The target was a YbaB/EbfC family DNA-binding protein from Nocardiaceae.

Target sequence: MTHARTTELDALVGRVQHRLDILRETHEQLDRIRFRVTSPDNLVTVVADGSGAMVELELAENLRSVSARRLSSTIATVAADAALAALDQREAILQSLQASLTDS

Starting minibinder sequence: ETLLERMRRIARNETDLLEHQIRVYETMLRSLRAARDDGIDEEEARRRADELLDELLRRLAAERAA

This is the structural model for those sequences.
């Protein structure tokens, strides 16, 4: 009787710990998301994180051939592209979480 | 609200839910381990763990409906 109950509690502890490990790993994977996009003209590079926020903006040293309006448009486009790609990567990680929780 | 803004808001809500799930599981694990280590109230610890898991499942269902 007592041994059977202790085994059930140990099994429950193991299941809870396993699910916690999966959740923590997923959270760490989301924190590590970085997606870099460079414009075709190589003048603009943006890095987005897993929330779609721009965490880096790099501009080429020589921008003499580019108007401010074109540069502004390029930055907006590259930032949106980087954000969308990072959010796609996020979705893949969350789908993997779903699969891992189903197996446990 | 633009599509990108909506996607970012959804992502923040998903992160908040994940962090909440982690806290619920941490609380549950502490309670279960305390009961196991003390060897006194195994049935109470199992009942409490079931209640916390049910609460988590209700929150997940509510978030999907929203």

All structures and binding effects described here were computed, and would need to be confirmed by experiment.

The first candidate changed binder Leu18 to Phe and Leu29 to Asn, both in helix 1, and predicted binding was unchanged from the starting baseline. Phe18 kept the leucine's contacts with target Leu23, Thr26 and His27 and also reached Leu30 and Leu97. Asn29 stayed against target Val16 and hydrogen-bonded to Gln17 instead of packing against it. Neither substitution was kept.

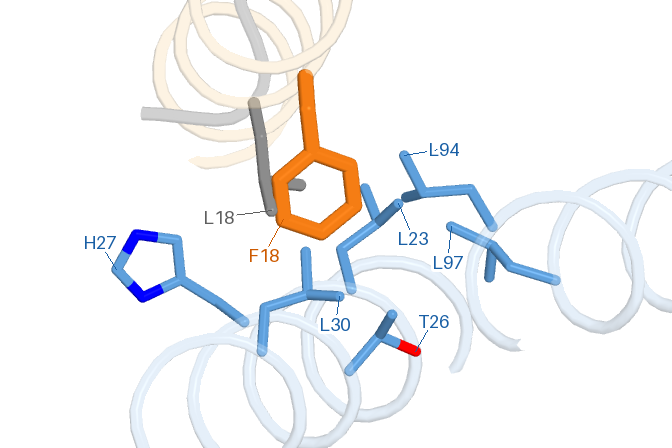
Binder Leu18 (gray) to Phe (orange), with target residues including Leu23, His27, Leu30 and Leu97 in blue. Each close-up shows one of several predicted models, with close polar atoms joined by dashes; the description keeps to bonds found in a majority of the models.

Changing Tyr25 to Glu in helix 1 and Glu42 to Gln in helix 2 left the ranking about level. Tyr25 had lain against target Arg19, Leu20 and Leu23. The glutamate kept Leu20 and formed a salt bridge with Arg19, possibly compensating for the missing ring. Gln42 retained target Leu9 but lost Arg5.

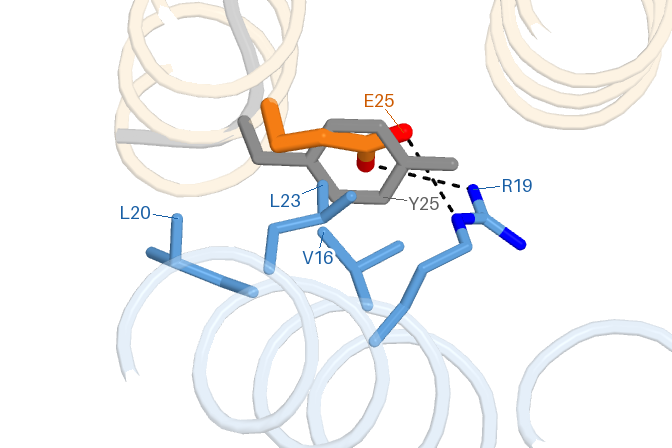
Binder Tyr25 to Glu, with target Val16, Arg19, Leu20 and Leu23.

With Leu18 to Met alone, predicted binding was unchanged. Methionine remained on target Thr26 and His27 and exchanged Leu23 for Leu30, suggesting that this patch accepted more than one hydrophobic shape.

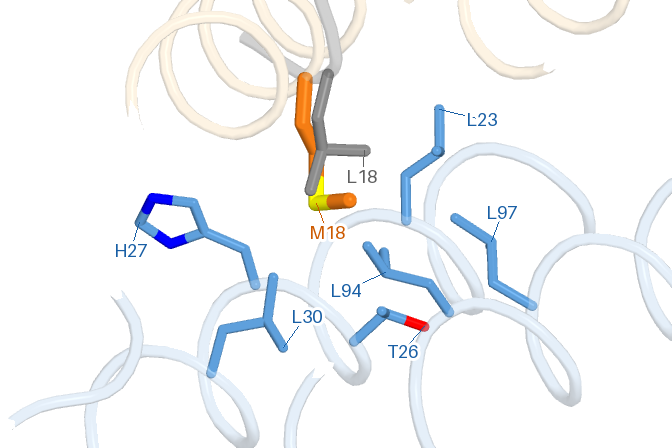
Binder Leu18 to Met, with target Leu23, Thr26, His27 and Leu30.

A candidate combining Ala11 to Glu and Tyr25 to Ile in helix 1 ranked lower. Glu11 preserved the alanine's backbone hydrogen bond to target Arg90, added a salt bridge to it, and reached Ser51 and Leu87. Ile25 touched only target Leu20, giving up Arg19 and Leu23. That lost coverage may have outweighed the gains, although neither substitution was tested alone.

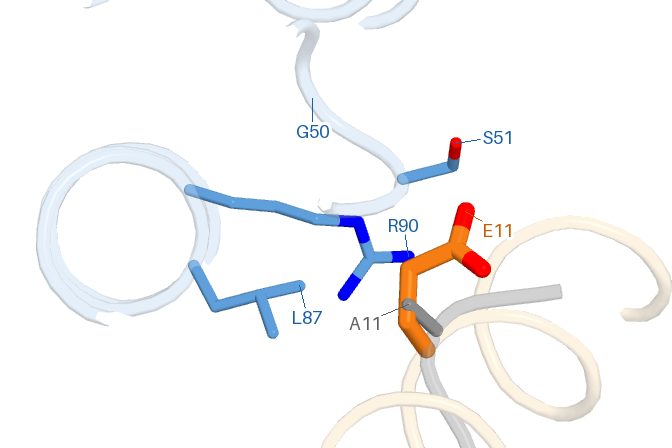
Binder Ala11 to Glu, with target Gly50, Ser51, Leu87 and Arg90.

Shortening Glu43 to Asp in helix 2 made no appreciable difference to predicted binding. The glutamate had only grazed target Arg5, whereas aspartate formed a salt bridge with it. Ion pairs often contribute little where water competes for both charges, which may have applied here.

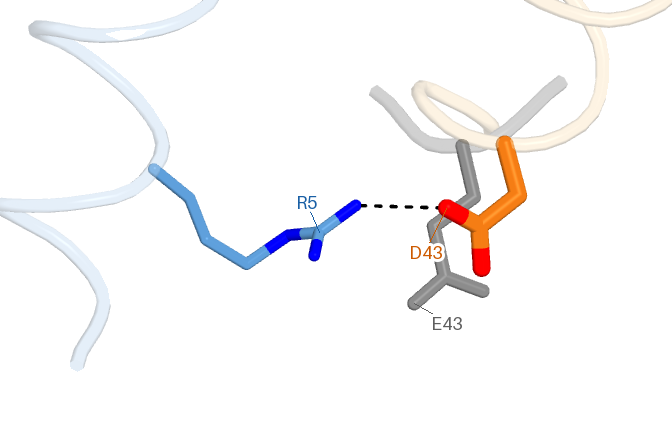
Binder Glu43 to Asp, with target Arg5.

The substitution of Arg8 to Ser in helix 1 ranked alongside the baseline. Arginine had rested on target Gly52 and hydrogen-bonded to its backbone. Serine bonded to the backbone of neighbouring Ser51, so a polar link to this target loop survived.

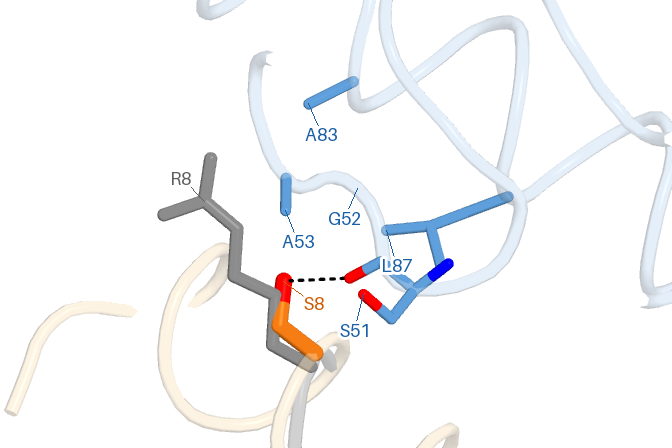
Binder Arg8 to Ser, with target Ser51, Gly52 and Ala53.

Together, Leu18 to Trp and Ile22 to His were predicted to diminish binding sharply. Trp18 gained a hydrogen bond to the backbone of target Leu23 but lost Thr26. Ile22 had covered target Leu23, Arg24 and His27, while histidine met only Leu20, and the hydrogen bond from binder Glu19 to target His27 disappeared. A bulky ring beside a more polar one probably fitted poorly in the middle of helix 1.

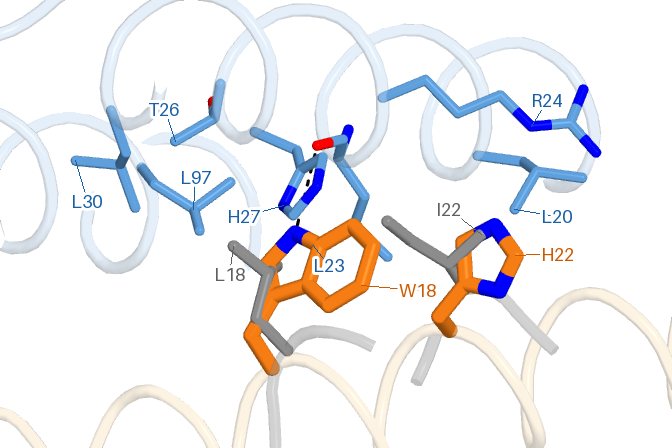
Binder Leu18 to Trp and Ile22 to His, with target Leu20, Leu23, Arg24, Thr26 and His27.

Predicted binding held steady on changing Leu32 to Val, late in helix 1. The smaller side chain kept target Leu12 and traded Leu9 and Val16 for Val13, staying on the same hydrophobic face.

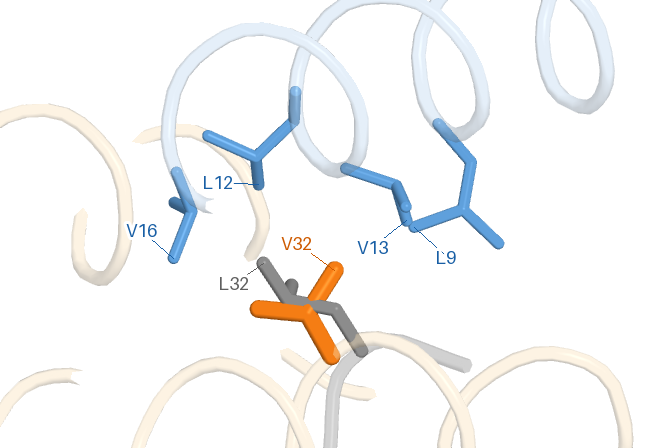
Binder Leu32 to Val, with target Leu9, Leu12, Val13 and Val16.

Pairing Ala11 to Ile with Leu32 to Ser reduced predicted binding. Ile11 added target Ser51 and Leu87 to its Arg90 contact, but binder Leu4 came away from target Ala80, Ala83 and Leu84. Ser32 touched target Leu12 and Val13, as valine had, though a hydroxyl is a poorer match for these nonpolar residues. Either change could have been responsible.

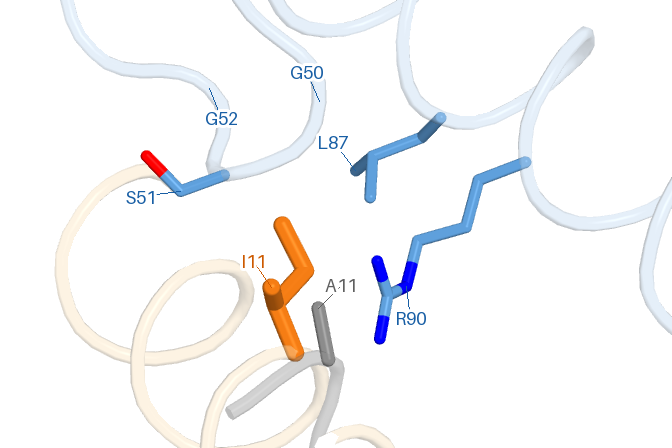
Binder Ala11 to Ile, with target Ser51, Leu87 and Arg90.

The candidate carrying Met7 to Gln and Leu18 to Lys ranked lower than the baseline. Met7, early in helix 1, had packed against target Leu84 and Leu87, which glutamine scarcely reached. Lys18 left target Leu23, Thr26 and His27 for Leu97. Both substitutions replaced hydrophobic side chains with polar ones, a plausible source of the decline.

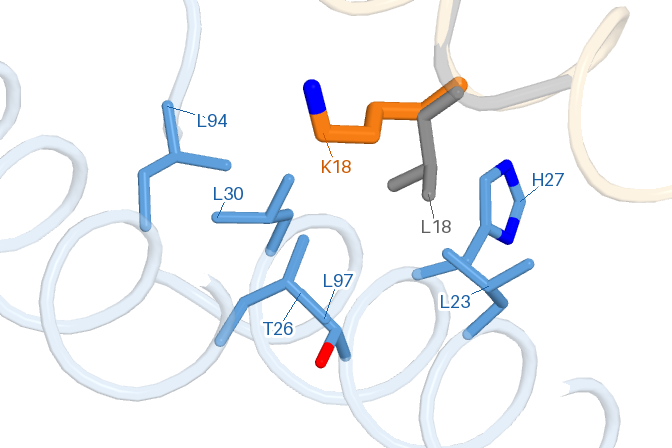
Binder Leu18 to Lys, with target Leu23, Thr26, His27 and Leu97.

Changing Leu4 to Thr and Ala11 to Tyr left predicted binding unchanged. Near the binder's N terminus, Thr4 lost the leucine's hold on target Ala80, Ala83 and Leu84. Tyr11 spread over target Gly50, Ser51 and Arg90, perhaps compensating, although the hydrogen bonds from binder positions 8 and 11 were gone.

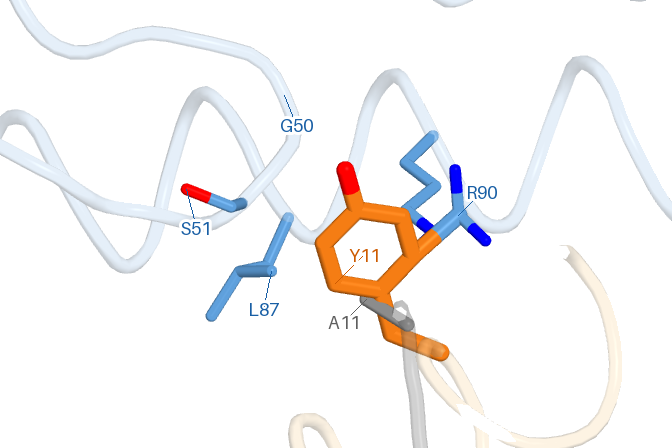
Binder Ala11 to Tyr, with target Gly50, Ser51, Leu87 and Arg90.

Ala11 to Gly with Arg46 to Lys ranked about the same as the baseline. Glycine no longer packed against target Arg90 but kept the backbone hydrogen bond, which needs no side chain. In helix 2, Lys46 stayed on target Leu12 and reached Arg15, losing the arginine's salt bridge to Glu8 at no evident net cost.

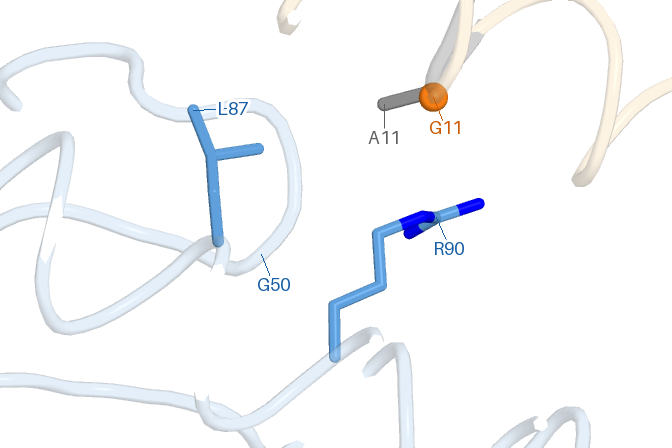
Binder Ala11 to Gly, with target Gly50, Leu87 and Arg90.

For Met7 to Arg combined with Glu19 to Asp, predicted binding was unchanged. Arg7 lost target Leu84 but kept Leu87, hydrogen-bonded to its backbone and formed salt bridges with Asp88 and Glu91. These may have replaced the lost packing in a way glutamine could not. The shorter Asp19 retained only its hydrogen bond to target His27.

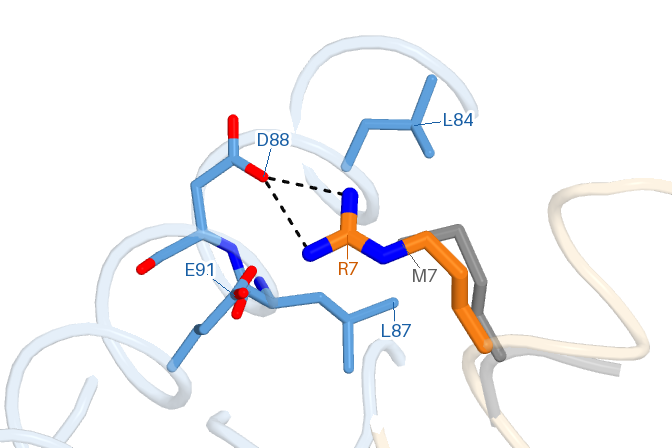
Binder Met7 to Arg, with target Leu84, Leu87, Asp88 and Glu91.

Changing Ile22 to Leu had little effect on the ranking. Both isomers lay against target Leu23, Arg24 and His27, consistent with a site that accepted either branching pattern.

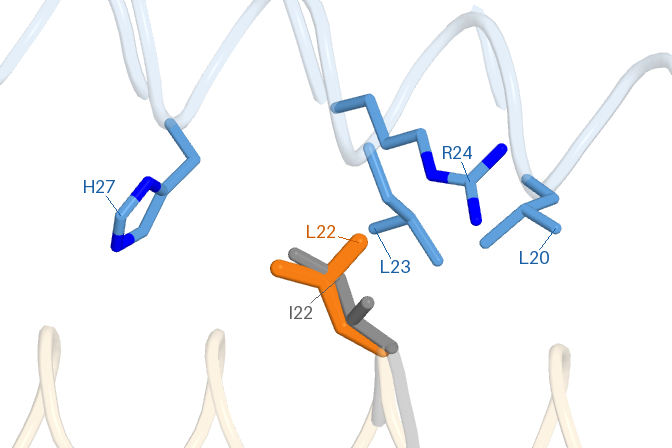
Binder Ile22 to Leu, with target Leu20, Leu23, Arg24 and His27.

Leu53 to Val, in helix 2, was predicted to boost binding and became the new baseline. Neither side chain made steady contact with the target, so direct contacts did not explain the gain. Elsewhere, binder Ala45 met target Leu9, and binder Glu42 moved from target Arg5 and Leu9 to Glu8, suggesting that the helix had settled differently.

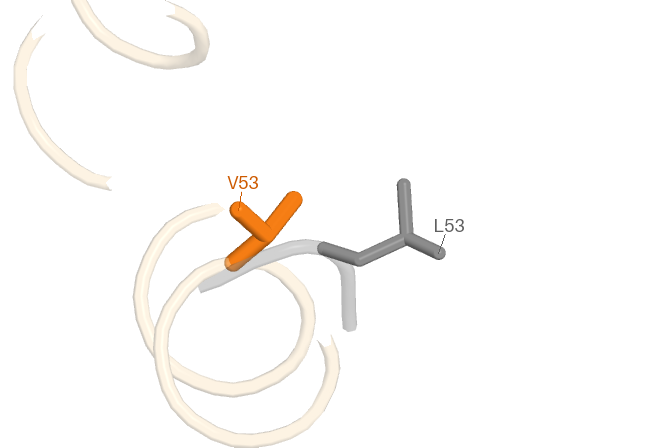
Binder Leu53 to Val, with the old binder superimposed on the new pose and no target residue near enough to draw.

On the Val53 baseline, Asp41 to Tyr in the loop between the helices ranked far lower. Aspartate had rested against target Arg5, whereas tyrosine found no lasting partner, and binder Ala45 lost target Leu9. Removing a negative charge near the arginine, or disturbing the entry into helix 2, may have outweighed new contacts with target Val16 and Arg19.

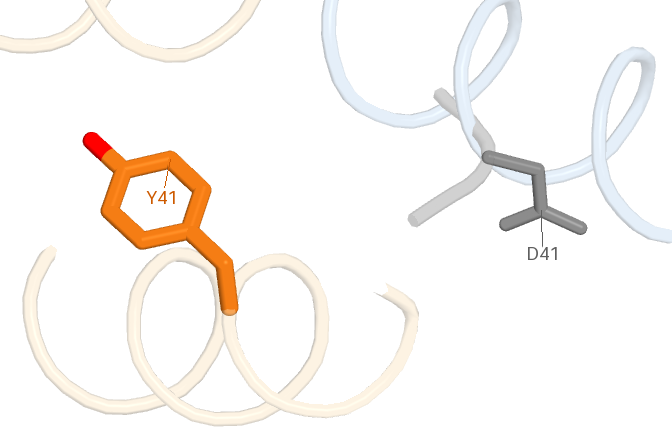
Binder Asp41 to Tyr, with the old binder overlaid on the new pose and no target residue within drawing range.

With Asp37 to Gly and Glu42 to Leu, predicted binding was improved, and both were carried forward. In the loop, Asp37 had lacked a steady partner, while Gly37 made a backbone hydrogen bond to target Arg5. Glu42 had sat beside the like-charged target Glu8, and leucine instead packed against Arg5, Glu8 and Leu9. Loop flexibility, relief of repulsion and hydrophobic packing could each have contributed, but the substitutions were not tested separately.

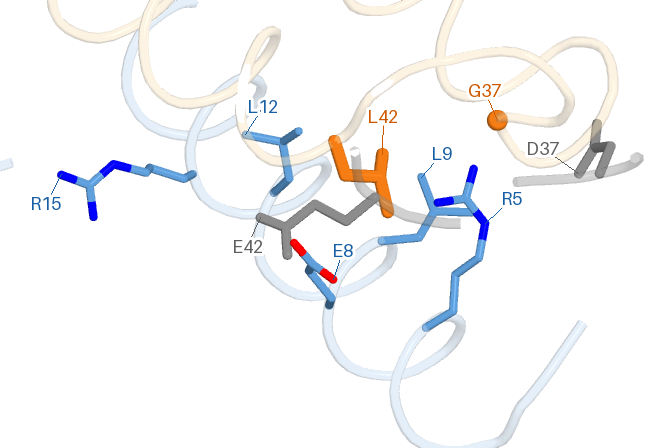
Binder Glu42 to Leu and Asp37 to Gly, with target Arg5, Glu8, Leu9 and Leu12.

The best design overall combined Asp37 to Gly, Glu42 to Leu and Leu53 to Val. It ranked far higher than the start, and its interface was predicted with confidence.

Final sequence: ETLLERMRRIARNETDLLEHQIRVYETMLRSLRAARGDGIDLEEARRRADELVDELLRRLAAERAA

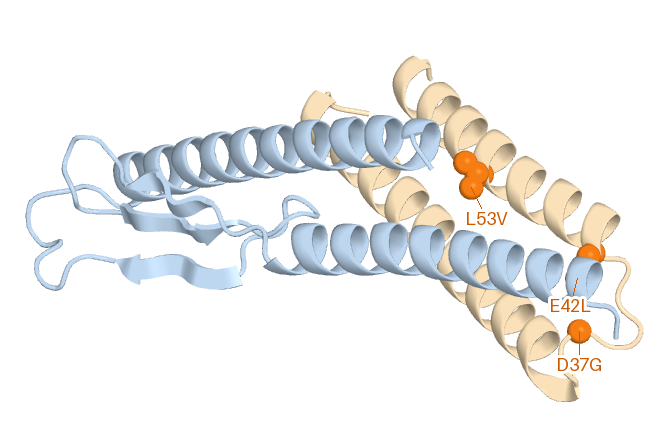
The final complex, with the target pale blue, the binder pale orange and the substitutions at binder positions 37, 42 and 53 as orange spheres.

The predictions favored a hydrophobic stripe along binder helix 1, with Leu18 and Ile22 around target Leu23 and His27, Tyr25 on target Val16 and Arg19, and Leu29 and Leu32 around target Val13. Binder Leu4 and Met7 covered a further patch at target Leu84. Polar side chains flanked the stripe: binder Glu14 and Thr15 engaged target Arg90, while binder Glu19, Glu26 and Arg33 paired with target His27, Arg24 and Gln17, respectively.

Beyond that helix, the favored binder combined Gly37 and Asp41 in the loop with a nonpolar Leu42 beside target Glu8 and Leu9. In the final model, its compact Val53 touched target Arg19 and Leu101, and its acidic Asp50 bridged target Arg15 and Arg19. Moderate hydrophobic exchanges at binder positions 18, 22 and 32 were tolerated, and extra salt bridges did not by themselves raise the ranking. The predictions disfavored Tyr41 and, on the evidence of paired substitutions only, Trp18 with His22, Gln7 with Lys18, Glu11 with Ile25, and Ile11 with Ser32.